Designing a nanobody against a Halioxenophilus thioesterase domain

How do you grip a protein surface where carboxylates sit right beside greasy side chains? Burying a charge means replacing the water around it with polar partners, while a hydrophobic group asks for close nonpolar packing. Our site poses both problems, across helices, strands and loops, and it belongs to a thioesterase domain-containing protein from Halioxenophilus aromaticivorans.

Here is the target: MVVGVVEDWFSEALNWSFQEMHLEHKLGVPTVSIECQFQSACRIGDTIDFSLTLAHLGNSSCTVHIVAQCQDRPVFDTKNILVLTELSAEALVSRPFPESYREKMKPYLEG

And here is the starting nanobody: QVQLVESGGGLVQPGRSLRLSCAASGYAIRFLYMAWYRQAPGKQRELVASIGAFGRTNYADSVKGRFTISRDNGKNTVYLQMNSLKPEDTAVYYCNVPYRKYWGQGTQVTVSS

Structure prediction before any mutation:
Amino acid sequence: MVVGVVEDWFSEALNWSFQEMHLEHKLGVPTVSIECQFQSACRIGDTIDFSLTLAHLGNSSCTVHIVAQCQDRPVFDTKNILVLTELSAEALVSRPFPESYREKMKPYLEG
Amino acid sequence: QVQLVESGGGLVQPGRSLRLSCAASGYAIRFLYMAWYRQAPGKQRELVASIGAFGRTNYADSVKGRFTISRDNGKNTVYLQMNSLKPEDTAVYYCNVPYRKYWGQGTQVTVSS
């Protein structure tokens, strides 16, 4: 659910699919921290919509802020910290986001 | 800085149409849930229509079938097409990103004979 929204964002907004990232670049973006606030329940049959923004953009990390809502009533709010990492390393090894991708990420930063 | 600017309001006769625009700057709206609200004098602000990041729309019962919300991500803009306008549609119309507190200044729509 939240992972799917993040994956769609990388593919559509950054033109950088997880498949390409893994297979061509040998990188991943594991979640290293999750903060979640549950604010209300949905009923059976309710439809949930998502908003995605960036709360923070660091050199090798970003905080993805996702709000789920039924119409305009918030259901949950998450902040996921992702770190760009090398897939083959025995320890977590971070890598800076390439500048071309950073430029595509900037329009999603919360003001 | 993030700005939302509503436009397209005006004075029109009942039965006519208006198209409102909400242009966003300083922020990309592609992955945002966005909504139009309205507030008539002396009344509470009410949800009129909303559009999710993936295209799902919702409408208040009072406008269903007459109003259509849409988005153009290339122009970073959300629209509200208002057909068959009635005097009860008279209000200041606001666009908003619910929960994130991004509000525009509003555009006045007045429907009178």

Every structure and binding outcome here comes from computation, not from experiment. Residues are numbered sequentially along each chain, without an antibody scheme.

At the start, most contacts come from the binder's CDR1. Its Y27 and A28 rest on target Y108, its R30 pairs with target E12, and its F31 lies against target D8, W9, E12 and Y108. Each mutant is built on the best design so far, which we call the parent, and is compared with it. All changes are in the binder.

1. With A28->R, computed binding goes down. The parent's alanine nestles against target P107 and Y108, with a main-chain hydrogen bond to P107. A long, charged side chain may be hard to fit into that arrangement, but the mutant cannot be placed reliably on the target, so this is an inference. We keep the parent.

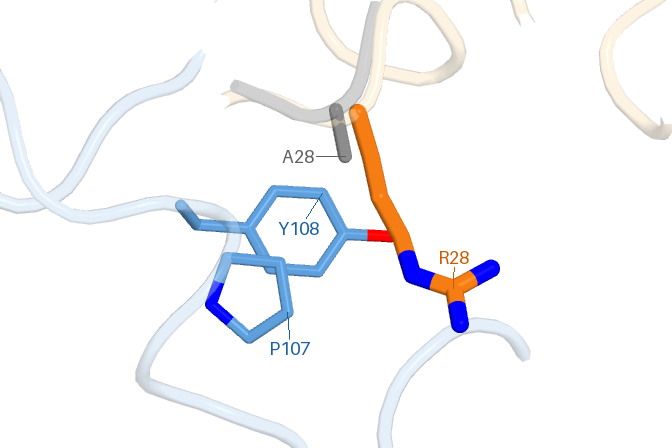
A28->R laid onto the parent's pose near target P107 and Y108, with the old side chain gray, the new one orange and target residues blue. These views use one predicted model apiece and draw its polar contacts as dashes; the text follows the consensus of the predictions, so the two can differ.

2. Y33->T is predicted to bind more weakly. This CDR1 tyrosine spans target D49, Q69, Q71 and D72 and hydrogen-bonds to the backbone of the last two. Threonine keeps a hydroxyl but probably lacks the reach, and no dependable pose emerges.

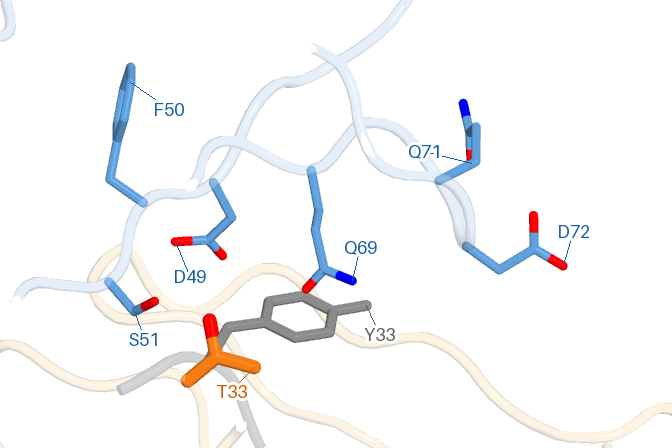
Y33->T with target D49, Q69, Q71 and D72.

3. A28->T lowers computed binding, and the mutant's position on the target is uncertain. Threonine branches close to the backbone, which could disturb the fit that alanine has against target P107 and Y108. The starting design remains the parent.

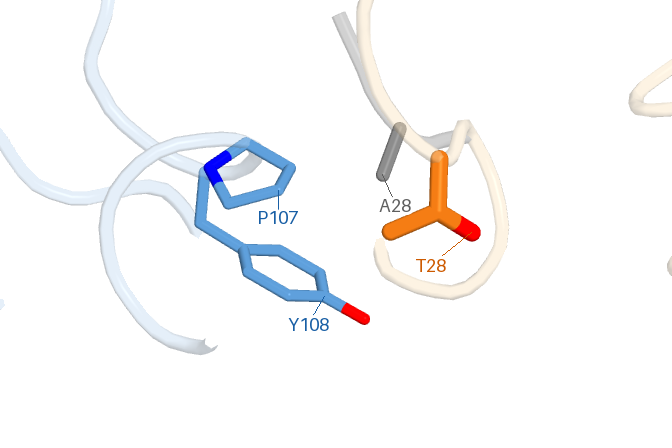
A28->T laid onto the parent's pose beside target P107 and Y108.

4. For R30->L/Y33->V/R100->M, computed binding goes down. Leucine cannot form the salt bridge to target E12, and valine has neither the ring nor the hydroxyl of tyrosine. Binder R100, in CDR3, only grazes the target, so the CDR1 changes are the likelier culprits, though we have no trustworthy pose to check.

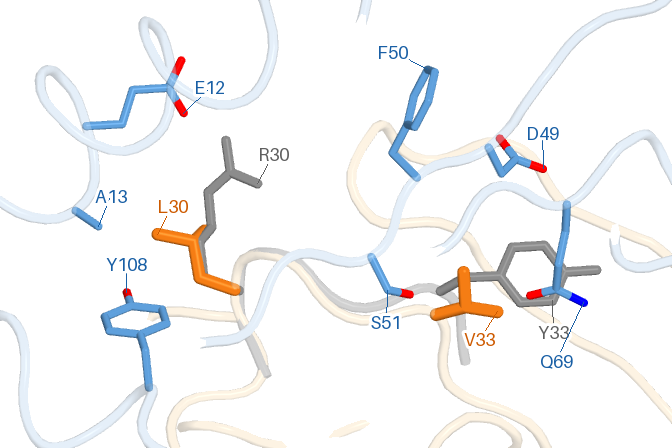
Y33->V and R30->L with target E12, D49 and Q69.

5. A28->R/L32->D/P98->R is predicted to bind more tightly, and it becomes the parent. The nanobody shifts on the target. Its R28 now lies against target A13, and its backbone bonds to target Y108 in place of P107. Binder D32 settles on target S51, which leucine only brushed, while R98 in CDR3 finds no steady partner. Binder R30 adds a salt bridge to target D8, binder A53 gains a backbone hydrogen bond to target D49, and binder Y33 lets go of target Q71. Notice that A28->R hurts on its own, so context matters, and we cannot credit any single change.

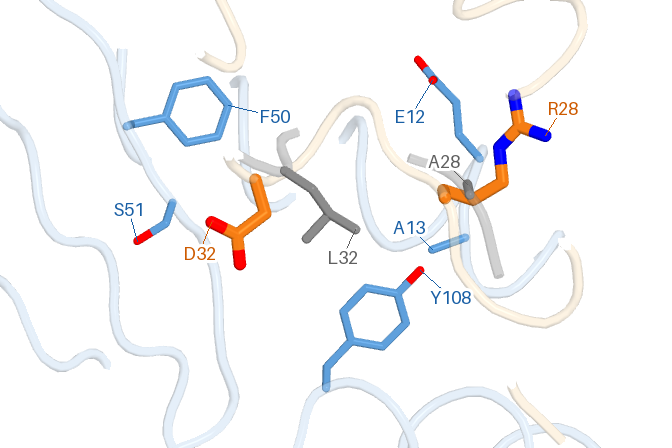
A28->R and L32->D near target A13, S51 and Y108, with the old binder laid onto the new pose.

6. G52->M sends computed binding sharply down. This CDR2 glycine only skims target D49, so there is little direct contact to lose. Methionine may crowd its neighbours or bend the loop in this parent, but the mutant has no reliable pose to tell us.

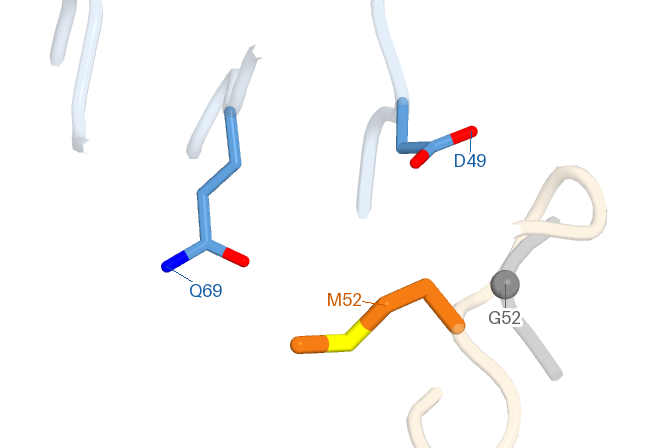
G52->M with target D49 and Q69.

7. The D32->Y mutant is predicted to bind much more weakly. The parent's aspartate sits against target S51, a small polar residue on a strand. A bulky ring plausibly fits badly there, although the modelled complex is too uncertain to show it.

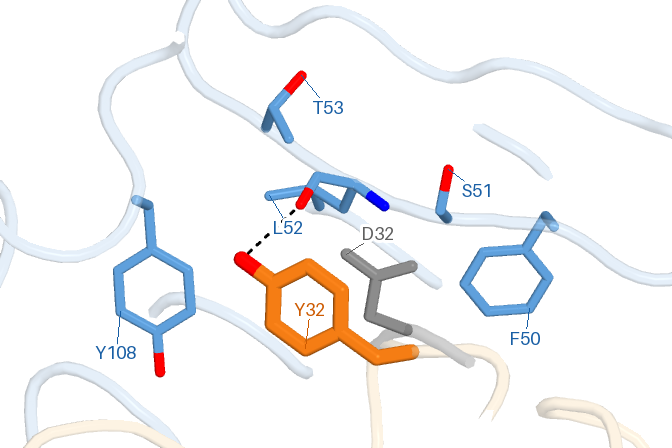
D32->Y beside target F50, S51, L52 and T53.

8. With Y33->R, computed binding goes up, and we carry the change forward. Tyrosine lay across target D49, F50 and Q69 and hydrogen-bonded to Q69; arginine trades all that for a salt bridge with D49. Nearby, binder F54 picks up target I48, while binder F54 and R56 lose their backbone hydrogen bonds to target D49. A positive charge seems to suit this acidic neighbourhood.

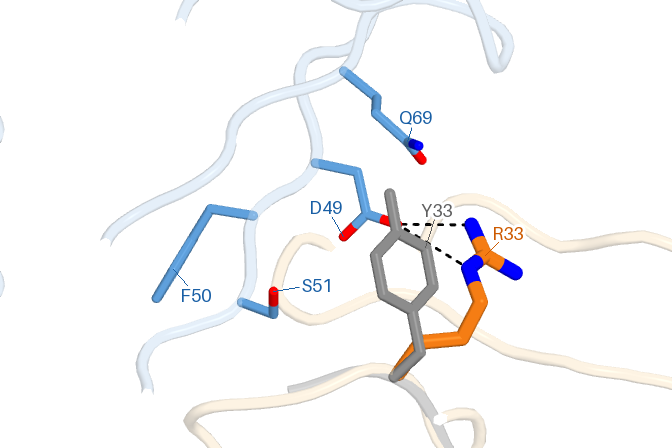
Y33->R with target D49, F50 and Q69.

9. R30->N brings a large drop in computed binding. In the parent, this arginine bridges target D8 and E12, two acids on one face of a helix. Asparagine is short and neutral and cannot do the same. That loss probably matters in this parent, though the mutant yields no clear pose.

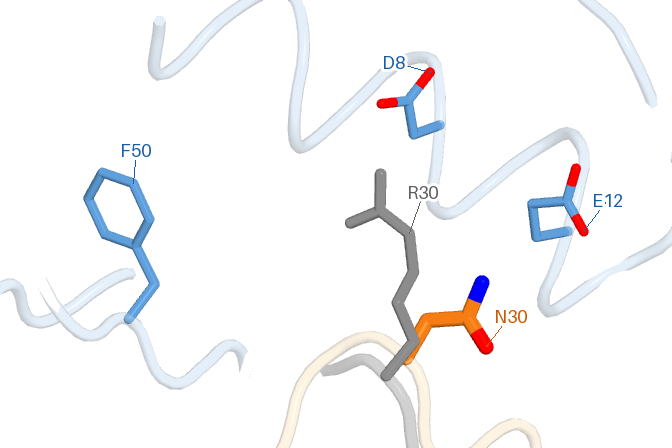
R30->N near target D8, E12 and F50.

10. D32->E/G52->D/F54->Y is predicted to bind far more weakly, with no settled placement. Binder D32 and G52 make only glancing contact in the parent, whereas F54, in CDR2, lies on a hydrophobic patch of target M1, I48 and F50. A hydroxyl on that patch could be costly, as could a new acid beside target D49, and we cannot separate the effects.

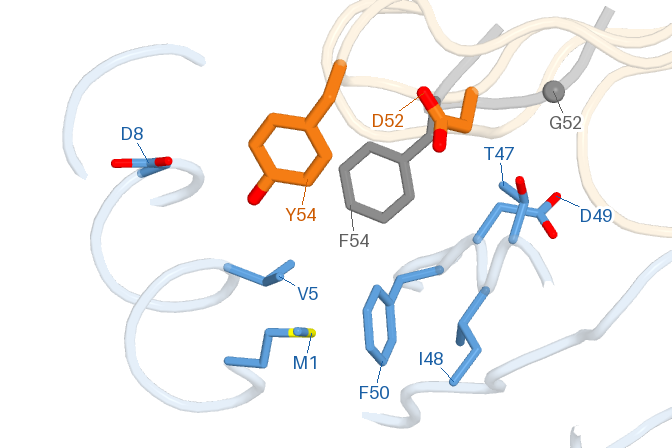
F54->Y and G52->D with target M1, I48, D49 and F50.

11. G52->M, now on the parent carrying R33, takes computed binding steeply down. Methionine hardly engages target D49 any more than glycine does. Meanwhile, binder R33 loses its salt bridge to that aspartate, and binder F31 comes away from target V5 and F50. New contacts from binder R28 to target E12 and from binder K101 to target L109 apparently fail to compensate.

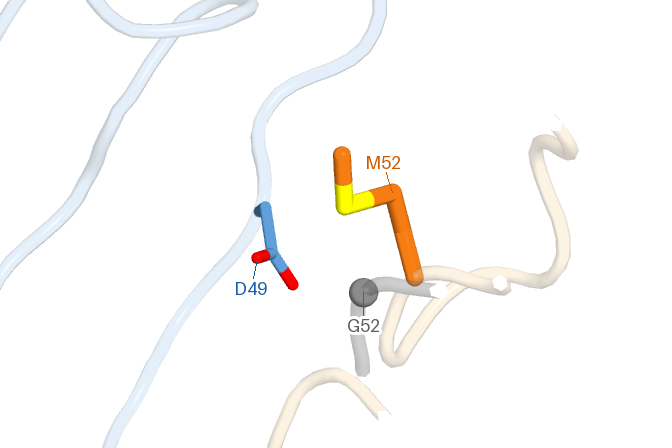
G52->M beside target D49.

12. For F31->Y/G52->S/F54->I/R56->P, predicted binding is much weaker. The parent's F31 sits among target V5, W9, F50 and L52, where a hydroxyl may be unwelcome. Isoleucine removes the ring from target M1, I48 and F50, and proline gives up the salt bridge from binder R56 to target D72. With no credible pose, the blame stays with the group.

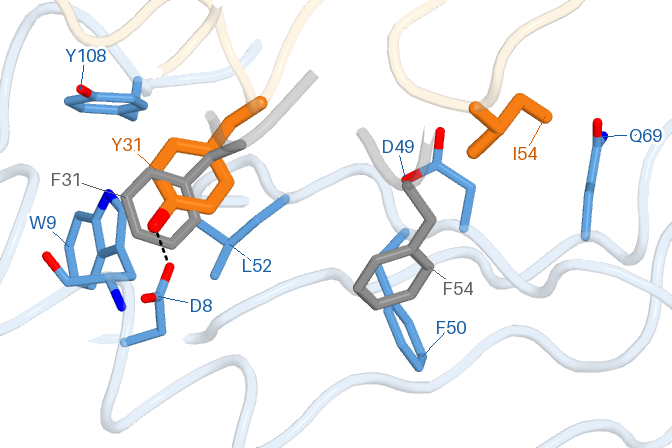
F31->Y and F54->I with target W9, D49, F50 and L52.

13. R28->T/G52->A/R100->N is predicted to bind more weakly. Threonine keeps arginine's contacts with target A13 and Y108, alanine reaches target D49, and asparagine loses touch with target T53. Binder R98 gains hydrogen bonds to the backbone of target P107 and L109. However, binder F31 loses its packing against target L52, and binder A53 its bond to target D49, and the losses may outweigh the gains.

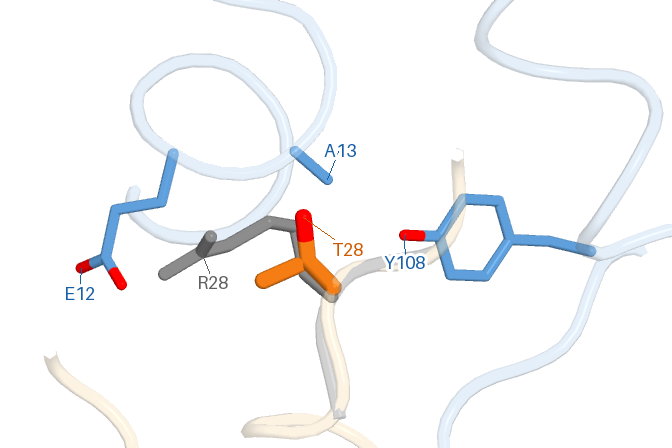
R28->T with target E12, A13 and Y108.

14. With R30->L/D32->S/G52->D/F54->D, computed binding falls a long way. The salt bridges to target D8 and E12 become impossible, the ring on the hydrophobic patch is gone, and new carboxylates arrive in the loop facing target D49. Repulsion and lost packing are reasonable guesses, since the mutant cannot be positioned with confidence.

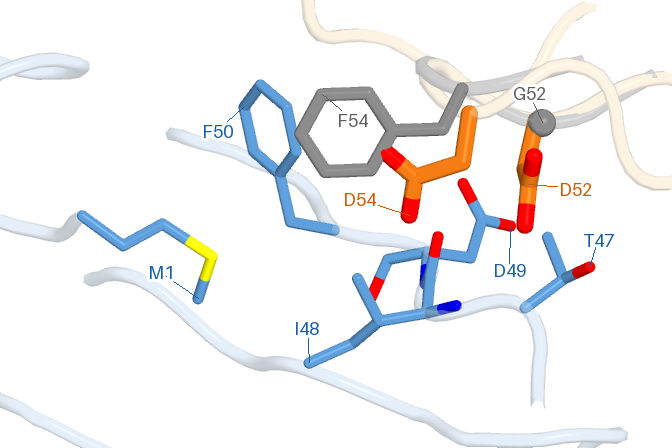
F54->D and G52->D laid onto the parent's pose near target M1, I48, D49 and F50.

15. M34->S raises computed binding and gives us a new parent. Neither side chain at this CDR1 position holds a steady contact with the target, so the effect is presumably indirect. Binder F54 gains packing and a backbone hydrogen bond with target D49, and binder R28 reaches target E12. Yet binder R33 loses its salt bridge, and binder R100 leaves target T53. The contacts alone do not explain the gain.

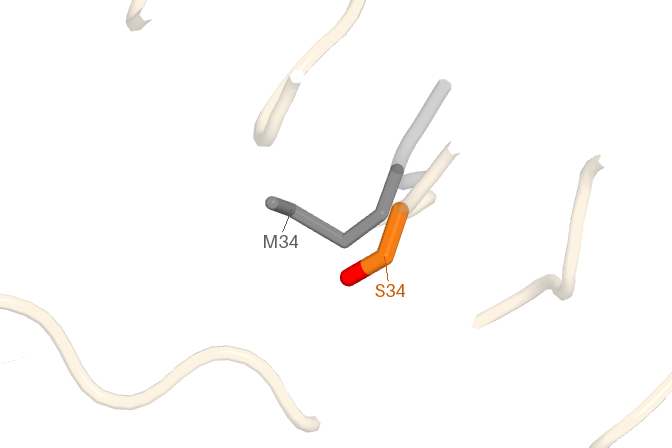
M34->S, with no target residue close enough to be drawn.

16. Y27->F/G52->P/F54->D/R98->Q is predicted to bind far more weakly. Phenylalanine keeps tyrosine's packing against target P107 and Y108, and proline touches target D49. Aspartate makes a main-chain bond to target D49 but forfeits the hydrophobic patch. Glutamine loses the hydrogen bonds that R98 makes in this parent to the backbone of target P107 and L109. Binder F31 also slips off target V5 and F50, so the damage is probably spread across the interface.

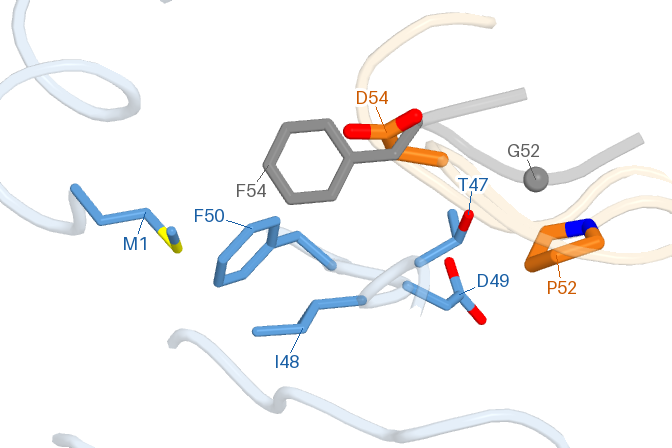
F54->D and G52->P with target M1, I48, D49 and F50.

17. With R28->K/I29->L/R30->N/G52->M, computed binding goes up, and we keep the whole set. Lysine preserves the contacts with target E12, A13 and Y108, and leucine, like isoleucine before it, has no steady target partner. Asparagine replaces the salt bridges with a hydrogen bond to target E12. Methionine now rests against target D49, which also gains a backbone hydrogen bond from binder G55 and packing from binder R56. Remember that R30->N and G52->M each fare very badly alone in earlier parents. The accompanying changes, or the inherited S34, may let the loops accommodate them, but no mutant isolates the cause.

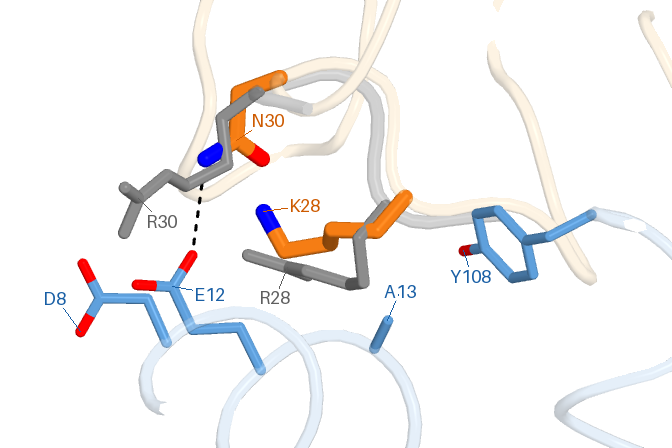
R28->K and R30->N with target D8, E12, A13 and Y108.

That mutant is the best design overall. It is predicted to bind far more tightly than the start, with a confidently modelled interface, and it carries A28->K/I29->L/R30->N/L32->D/Y33->R/M34->S/G52->M/P98->R.

Here is its sequence: QVQLVESGGGLVQPGRSLRLSCAASGYKLNFDRSAWYRQAPGKQRELVASIMAFGRTNYADSVKGRFTISRDNGKNTVYLQMNSLKPEDTAVYYCNVRYRKYWGQGTQVTVSS

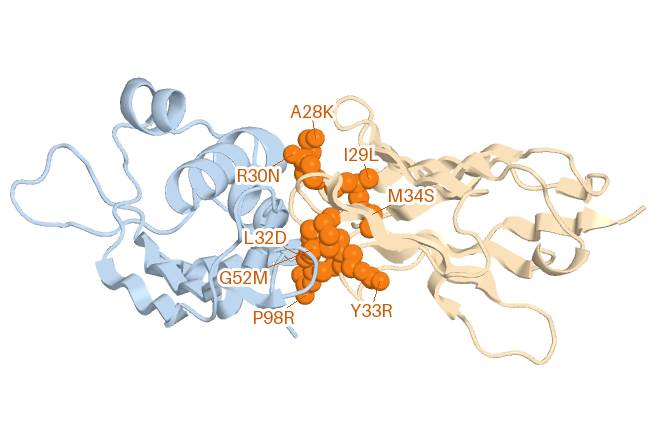
The whole final complex, with the target pale blue, the binder pale orange and side chains that differ from the start as orange spheres.

So what does this target want? The predictions favor two nonpolar rings: binder F31 against target V5, W9, F50 and L52, and binder F54 against target M1 and F50. Every mutant that replaces either has much weaker computed binding, though always alongside other changes. Around the rings, they favor hydrogen-bond donors and positive charges. Binder position 30 serves target E12, the backbone of binder residues 53 to 56 gathers around target D49, binder R56 pairs with target D72, and binder R98 meets the target backbone from P107 to L109. On the binder, they also favor arginine over tyrosine at 33 and aspartate over tyrosine at 32.

The predictions argue against acids in CDR2 near target D49, small branched residues at binder position 33, and changes that pull binder F31 off its partners. At binder positions 28, 30 and 52, the favored side chain depends on the rest of the design, so a change that lowers computed binding alone can still belong to a combination that raises it.